# A minibinder for the RNase III domain of Aquifex aeolicus Ribonuclease 3

The target was the RNase III domain of Ribonuclease 3 from Aquifex aeolicus.

Target sequence: LEQLEKKLGYTFKDKSLLEKALTHVSYSKKEHYETLEFLGDALVNFFIVDLLVQYSPNKREGFLSPLKAYLISEEFFNLLAQKLELHKFIRIKRGKINETIIGDVFEALWAAVYIDSG

Starting binder sequence: SKKKKVIERIKKEAEEYGEDGVEIYEKARKLVLKEHERQLKEAKEKGLDPEEYLPDDEAIEFLIALKALIILNMVFKGFAYEELKKYVRELRED

Modelled complex:
């Protein structure tokens, strides 16, 4: 996990948060990334919307909402995961690591850093 | 313009990371342009005027640079959450 923390540029105070973010429900029904993923999805959307509003002022919400698709997508998360070699750290028992799971883990990592950093 | 100045700063940062940084910038370009093509098709199907509802060329270049900046921070400056958190705080203090 220290290699992943180095790649993330963040060292966790509570390592159990990092482990939880990397854990698919098939590996542990009690401690897995799904709740962190839910929070992470909201955080990513907040930050992207906030950035769009700053750089495209005076635009209606109906115009700004489609712009979010330019910045984030499943392909975006998979590009990042490839550069971080995230597949090496994901804990999963059944199934193969696919693009959906990689995206979910990335959102969970975002939330885990948010919670741990305070 | 302020947007052009930001775009050039981000391009310079990408180049400072070498070939990997330049590759990231060009992948961000490809992804933004691919999404723009999809948005243009959707606007046409809905009878919407692209000039009224979609980003113009300058806005597209800015979106490319912004997407590249996000990727560069996550790849080379770690997960970049601390920088994003700082950025959000600065925006709120306008």
């Amino acid at each position: 996990l220290e290699q992943l923390e180095k790649k993330l540029g963040y060292t966790f105070k509570d390592k159990s948060l990092l482990e939880k973010a990397l854990t698919h429900v098939s590996y542990s029904k009690k401690e897995h990334y799904e709740t962190l993923e839910f929070l992470g999805d909201a955080l990513v959307n907040f930050f992207i919307v906030d950035l769009l509003v700053q750089y495209s002022p005076n635009k209606r919400e109906g115009f700004l909402s489609p712009l979010k698709a330019y910045l984030i997508s499943e392909e975006f998360f998979n590009l990042l995961a490839q550069k971080l070699e995230l597949h090496k750290f994901i804990r999963i028992k059944r199934g193969k690591i696919n693009e959906t799971i990689i995206g979910d883990v990335f959102e969970a990592l975002w939330a885990a850093v948010y919670i741990d950093s305070g | 313009s302020k947007k052009k100045k930001v775009i050039e700063r981000i391009k310079k940062e990408a180049e400072e990371y070498g070939e990997d940084g330049v590759e990231i910038y060009e992948k961000a370009r490809k992804l933004v342009l691919k999404e723009h093509e999809r948005q243009l098709k959707e606007a046409k199907e809905k009878g919407l005027d692209p000039e009224e509802y979609l980003p113009d060329d300058e806005a597209i270049e800015f979106l490319i640079a912004l997407k590249a900046l996000i990727i560069l921070n996550m790849v080379f400056k770690g997960f970049a959450y601390e920088e994003l958190k700082k950025y959000v705080r600065e925006l709120r203090e306008d």

All structures and outcomes here were computed rather than measured, and real binding may differ.

## Binder helix 4 and the middle of the interface

In round 1, p.Leu84Ile/p.Leu91Phe was predicted to leave the binder holding the target more tightly. Neither leucine, both in helix 4, had made steady contact. Ile84 now rested against target Leu51 and Phe91 against target Tyr55, plausibly burying more nonpolar surface. Both replacements were carried forward into the running best.

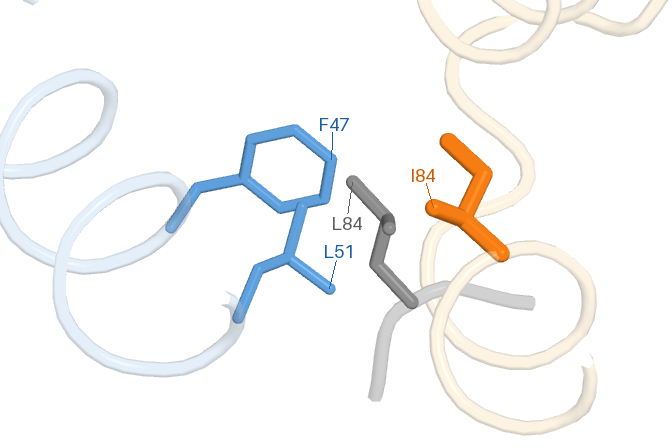
The p.Leu84Ile site beside target Phe47 and Leu51, with the old binder laid onto the new pose, the old side chain gray, the new one orange and target residues blue. The close-ups each come from a single predicted structure, whose polar contacts are dashed; the text goes by what most predictions agree on, which may be fewer bonds.

Round 2 tested the reversal p.Phe91Leu, and its predicted consequence for complex formation was little or no difference. Leu91 gave up target Tyr55 and only grazed target Leu51 and Gln54. This suggested that Ile84 had supplied most of the earlier gain. The running best kept Phe91.

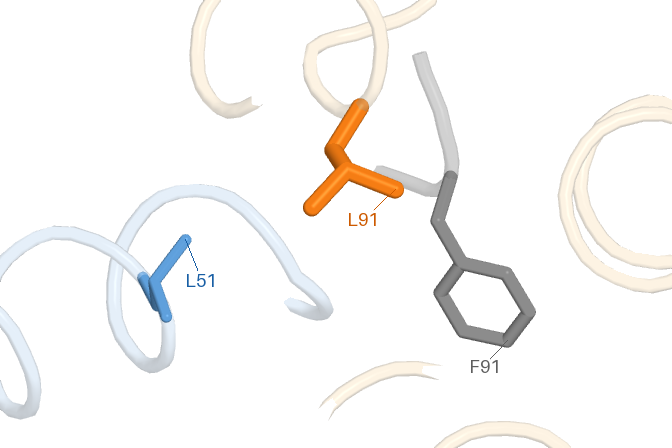
The p.Phe91Leu site near target Leu51, with the old binder laid onto the new pose.

In round 3, p.Ile24Gln/p.Lys67Ser was computed to be roughly binding-neutral. In helix 2, Ile24 had brushed target Lys83, whereas Gln24 met target Phe76. In helix 3, Lys67 had hydrogen-bonded to the backbone of target Tyr70 and Leu71. Serine kept the Leu71 bond and the packing, which may have sufficed. Neither replacement was kept.

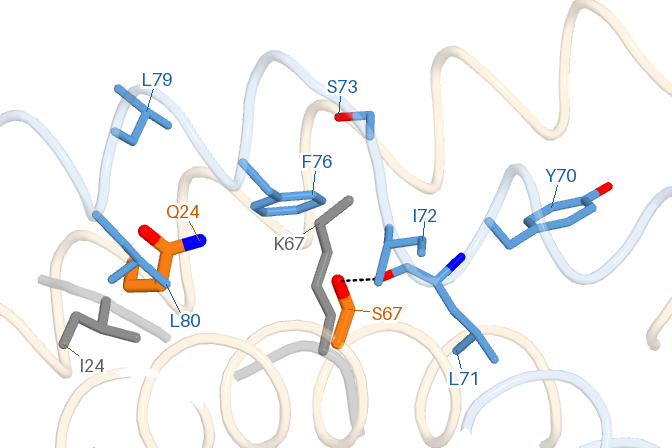
The p.Ile24Gln/p.Lys67Ser sites with target Tyr70, Leu71, Phe76 and their neighbours.

The p.Val88Ala variant of round 4 was expected to bind about equally well. In helix 4, alanine lost valine's contact with target Leu51 but still reached target Gln54 and Tyr55, so the extra bulk seemed dispensable. The running best stayed unchanged.

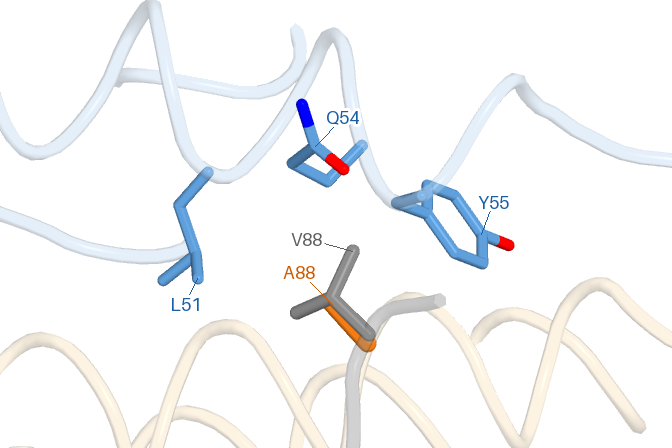
The p.Val88Ala site facing target Leu51, Gln54 and Tyr55.

## Around target Tyr70 and Phe76

In round 5, p.Gln39Tyr/p.Ile70Leu was worth a look because it slightly impaired predicted binding. In helix 2, Tyr39 traded a hydrogen bond to the backbone of target Pro66 for packing against target Pro66 and Ala69. In helix 3, Leu70 left target Leu51 for target Phe47, Ile48 and Leu71. Having more neighbours did not help, though neither replacement could be blamed alone. Both were dropped.

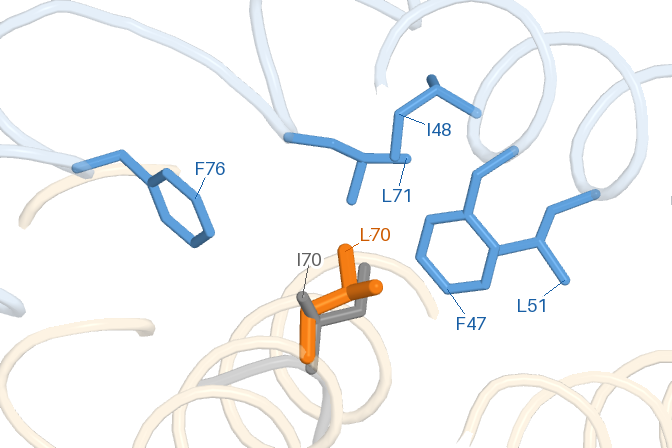
The p.Ile70Leu site among target Phe47, Ile48, Leu51, Leu71 and Phe76.

In round 6, p.His36Arg/p.Ala59Glu was predicted to leave the binder attached slightly less tightly. Arg36, in helix 2, still lay against target Tyr70 but lacked histidine's hydrogen bond to it. In helix 3, Ala59 had skimmed target Tyr55, while Glu59 met target Pro57. The missing bond was one plausible cost, and the pair was set aside.

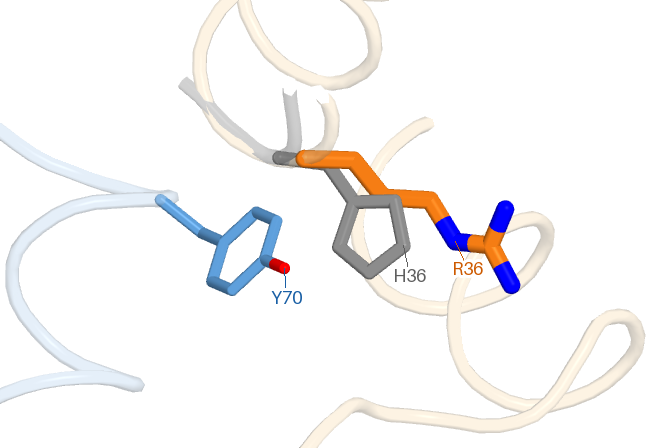
The p.His36Arg site next to target Tyr70.

Round 7 tested p.Lys67Met/p.Ile70Met, and the computed consequence for complex formation was a loss. Met67 preserved the packing on target Leu71 and Phe76 but, unlike lysine or serine, could not donate a side-chain hydrogen bond to the target backbone. Met70 left target Leu51, as Leu70 had. Either change in helix 3 could have mattered, and neither was kept.

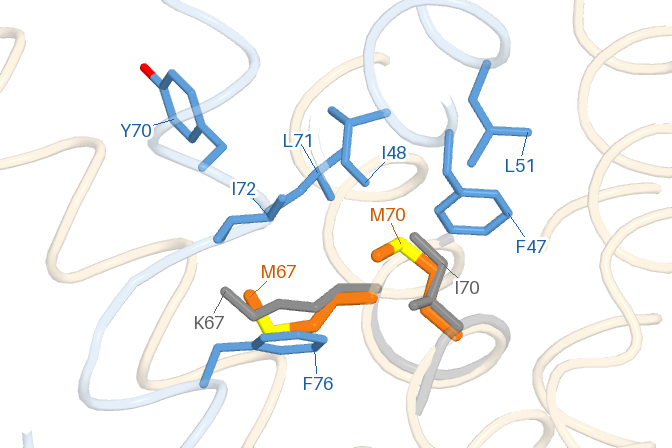
The p.Lys67Met/p.Ile70Met sites with target residues including Leu51, Tyr70, Leu71 and Phe76.

In round 8, p.Ile71Gly was a predicted gain for binding. Ile71, in helix 3, had pressed against target Phe76 and Leu80, which glycine hardly reached, and binder Ile24 now settled onto both. Glycine usually destabilizes a helix, and some other contacts were lost, but removing the side chain may have let helix 2 approach this hydrophobic patch. This variant became the running best.

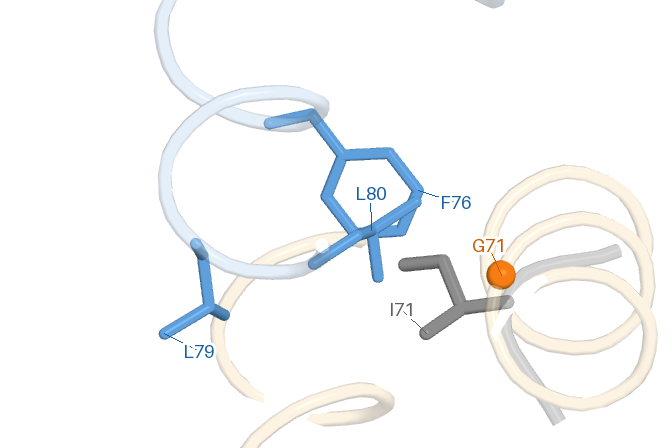
The p.Ile71Gly site opposite target Phe76, Leu79 and Leu80.

The p.Leu31Ala/p.Tyr53Phe variant of round 9 was expected to bind about as well as the running best. Leu31, in helix 2, had covered target Glu75 and Phe76, whereas alanine only grazed target Ser73. Either ring at binder loop position 53 scarcely met target Phe63. The contacts did not explain why the lost packing cost so little. The pair was not adopted.

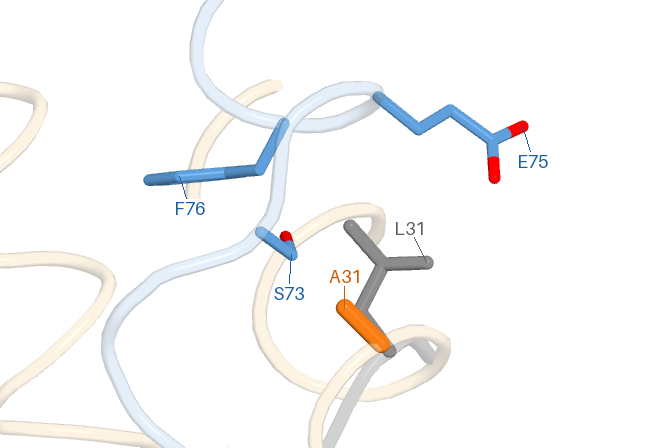
The p.Leu31Ala site near target Ser73, Glu75 and Phe76.

In round 10, p.Ala28Phe/p.Lys34His deserved a look because it impaired modelled binding. In helix 2, Ala28 had touched target Phe76, and the new ring also reached target Leu79 and Leu80, while His34 lost lysine's faint contact with target Glu75. Binder Ile24 came off the hydrophobic patch, suggesting that the ring crowded the arrangement seen with Gly71. Both replacements were dropped.

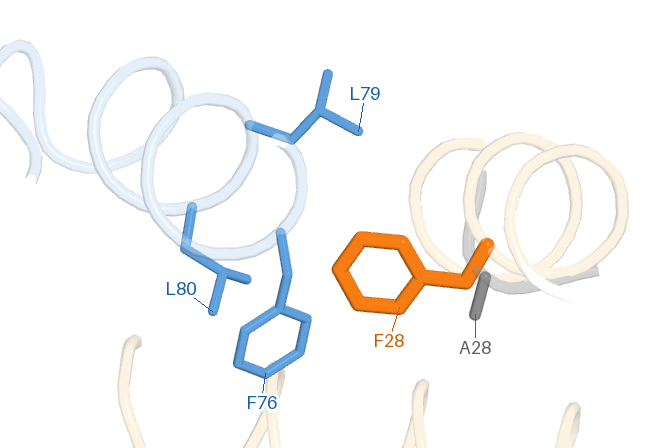
The p.Ala28Phe site against target Phe76, Leu79 and Leu80.

In round 11, p.Glu35Tyr/p.Ile60Tyr was predicted to leave binding about as tight as before. Tyr35, in helix 2, lay on target Ala69 and Tyr70 just as glutamate had. Tyr60, in helix 3, lost isoleucine's contact with target Tyr70. Neither original side chain appeared essential, but the running best retained both.

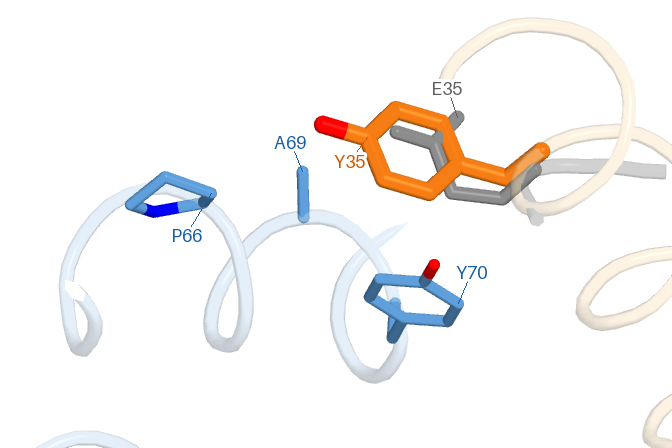
The p.Glu35Tyr site beside target Pro66, Ala69 and Tyr70.

Round 12 tested p.Gln39Phe/p.Arg89Ile, and the expected consequence for complex formation was a slight gain. Phe39 gave up glutamine's hydrogen bond and spread across target Pro66, Ala69 and Tyr70, a largely nonpolar surface suited to a ring. Position 89, in helix 4, only brushed target Gln54 before and after, although binder Lys85 gained a salt bridge to target Asp50.

The credit could not be divided. Tyr39 had made the same contacts in round 5, so that earlier loss may have come from its hydroxyl or from binder Leu70. Phe39 and Ile89 both entered the running best.

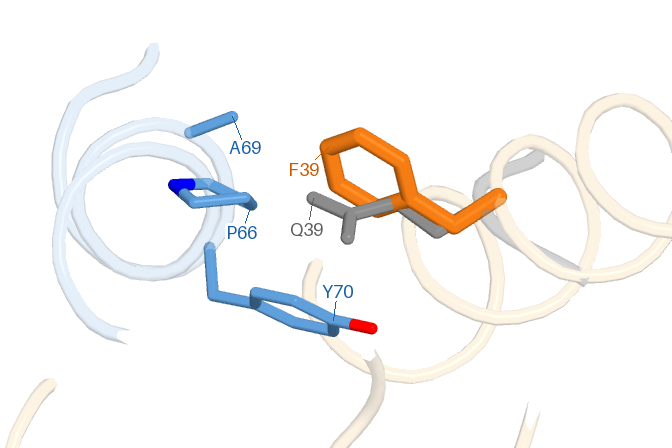
The p.Gln39Phe site over target Pro66, Ala69 and Tyr70.

## The flanks of the hydrophobic surface

In round 13, p.Phe62Glu/p.Gly78Pro was modelled as roughly binding-neutral. Glu62, in helix 3, kept phenylalanine's contact with target Tyr55 and added a hydrogen bond to it. In the following loop, Pro78 touched target Gly9 but lost glycine's backbone hydrogen bond with target Leu8. These effects may have offset each other, and neither replacement was kept.

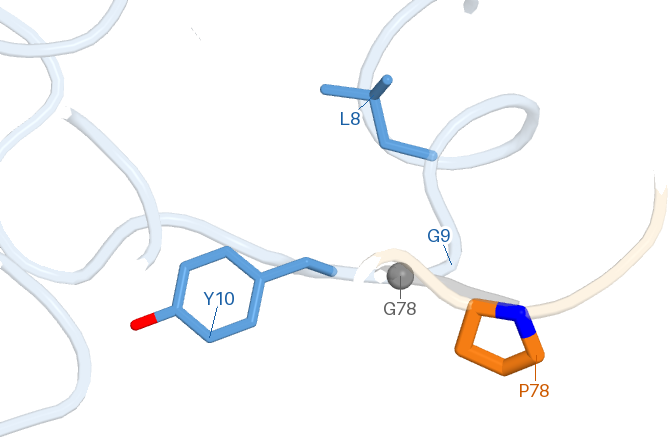
The p.Gly78Pro site alongside target Leu8, Gly9 and Tyr10.

The p.Lys27Asp/p.Val88Ala variant of round 14 was expected to bind worse. Lys27, in helix 2, had lain along target Glu75, Phe76 and Leu79 and formed a salt bridge with that glutamate. The short, negative aspartate kept only the Leu79 contact, while Ala88 made only faint contacts. Since p.Val88Ala had been tolerated in an earlier design, Asp27 was the likelier cause. The running best stood.

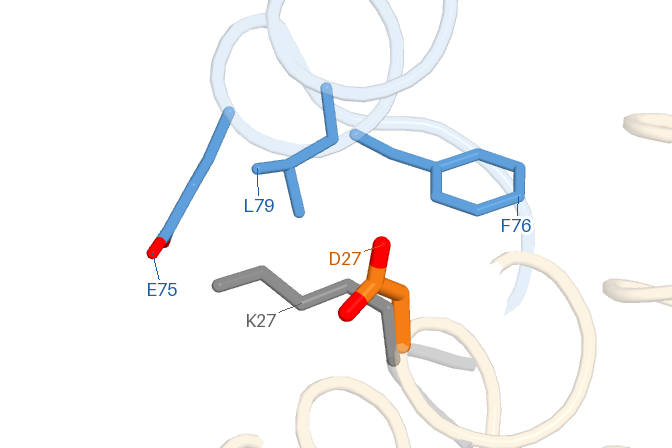
The p.Lys27Asp site near target Glu75, Phe76 and Leu79.

In round 15, p.Lys27Asp/p.Met74Glu merited a look because it weakened predicted binding. Asp27 again lacked the salt bridge. Met74, in helix 3, had nestled among target Phe77, Leu80, Phe106 and Trp110. Glutamate lost the Phe77 contact and, despite hydrogen-bonding to Trp110, probably paid for placing a charge in oily surroundings. Its own effect was not isolated, and the pair was dropped.

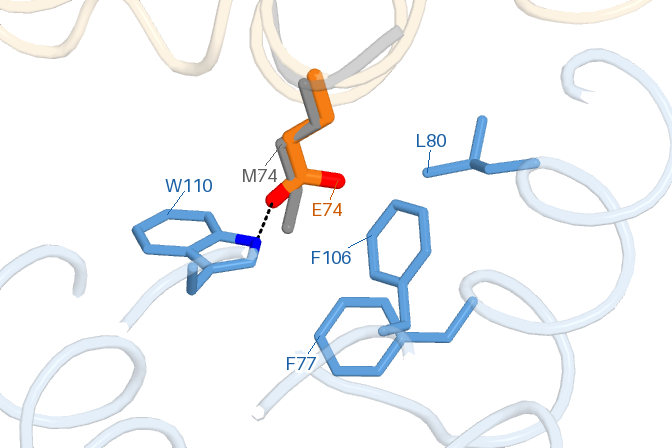
The p.Met74Glu site among target Phe77, Leu80, Phe106 and Trp110.

In round 16, p.Arg92Glu was predicted to leave the binder holding the target less tightly. Arg92, in helix 4, had hydrogen-bonded to the backbone of target Gln54 and leaned on target Tyr55 and Pro57. Glutamate kept only the Tyr55 contact. Its shorter reach and inability to donate that bond probably explained the loss, and Arg92 stayed.

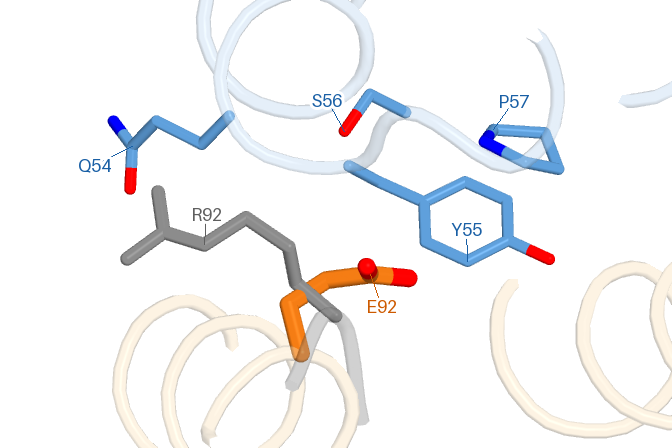
The p.Arg92Glu site beside target Gln54, Tyr55, Ser56 and Pro57.

Round 17 tested p.His36Tyr/p.Val75Trp, and the modelled consequence for complex formation was a loss. Tyr36, like arginine earlier, touched target Tyr70 without histidine's hydrogen bond. In helix 3, Trp75 kept valine's contacts with target Lys83 and Leu84 but lost target Leu80, perhaps being too bulky to sit as deeply. Either could have contributed, and neither was kept.

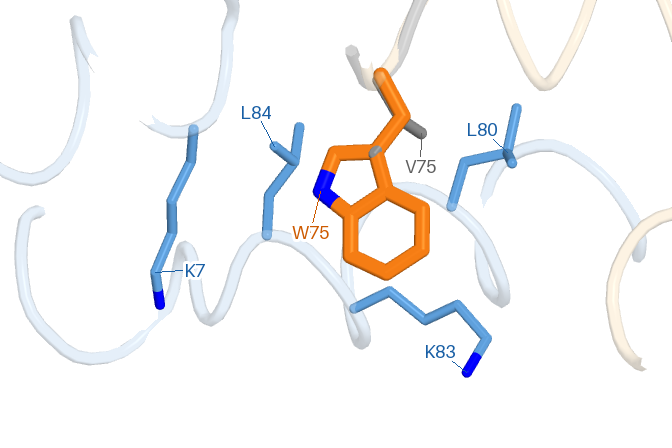
The p.Val75Trp site with target Lys7, Leu80, Lys83 and Leu84.

In round 18, p.Phe39His/p.Phe76Ile was a computed loss for binding. The smaller, more polar His39 held on to target Tyr70 but no longer covered target Pro66 and Ala69. Binder position 76, in helix 3, hardly reached the target with either side chain, which pointed to position 39 as the likelier cause. The pair was not carried forward.

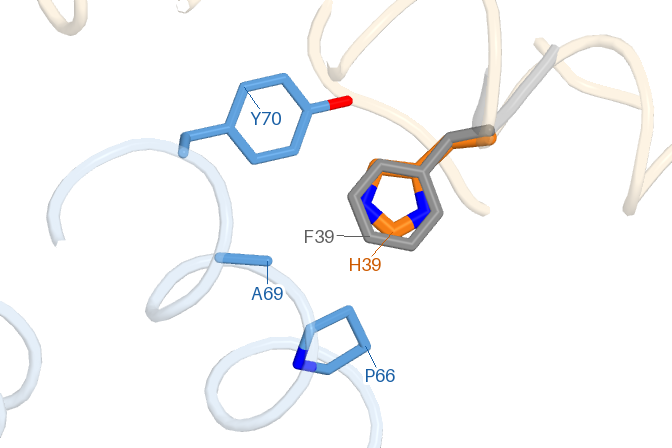
The p.Phe39His site facing target Pro66, Ala69 and Tyr70.

## The whole interface

The best design overall was the round 12 variant, which differed from the start by p.Gln39Phe/p.Ile71Gly/p.Leu84Ile/p.Arg89Ile/p.Leu91Phe. In the predictions it ranked far above the starting design, and its interface was modelled with confidence.

Final binder sequence: SKKKKVIERIKKEAEEYGEDGVEIYEKARKLVLKEHERFLKEAKEKGLDPEEYLPDDEAIEFLIALKALIGLNMVFKGFAYEEIKKYVIEFRED

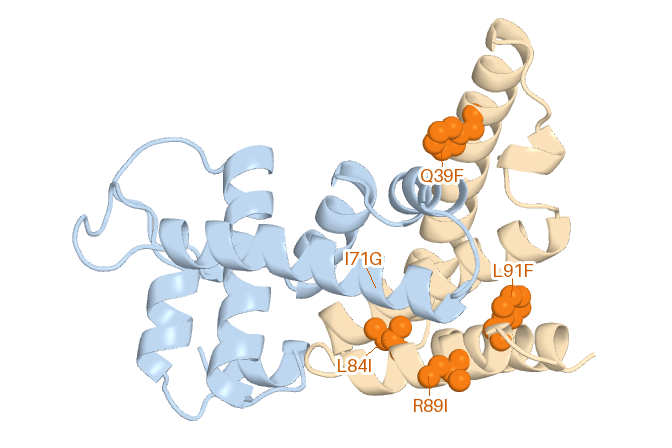
The whole final complex, with the target pale blue, the binder pale orange and side chains that differ from the start as orange spheres.

The predictions favored a binder that covered the target's nonpolar surface with side chains of fitting size. That meant phenylalanine at binder position 39 over target Pro66, Ala69 and Tyr70, and isoleucines at binder positions 70 and 84 against target Leu51. Binder Met74 and Val75 sat beside target Leu80. Opposite target Phe76, small residues were favored, with binder Gly71 and Ala28 apparently leaving room for binder Ile24.

Among polar contacts, the predictions favored binder Arg92 bonding to the backbone of target Gln54, binder Lys27 pairing with target Glu75, binder His36 bonding to target Tyr70, and a hydrogen-bond donor at binder position 67 for the backbone of target Leu71. The preferences for Gly71 and Arg92 rested on single replacements, while the others were inferred from pairs and were less certain. Binder positions 31, 35, 60, 62 and 91 appeared more forgiving.

The changes to avoid, as predicted, were acidic residues at binder positions 27 and 92 and possibly 74, added bulk at 28, 71 and possibly 75, and replacements that kept their packing but surrendered the hydrogen bonds at 36 or 67.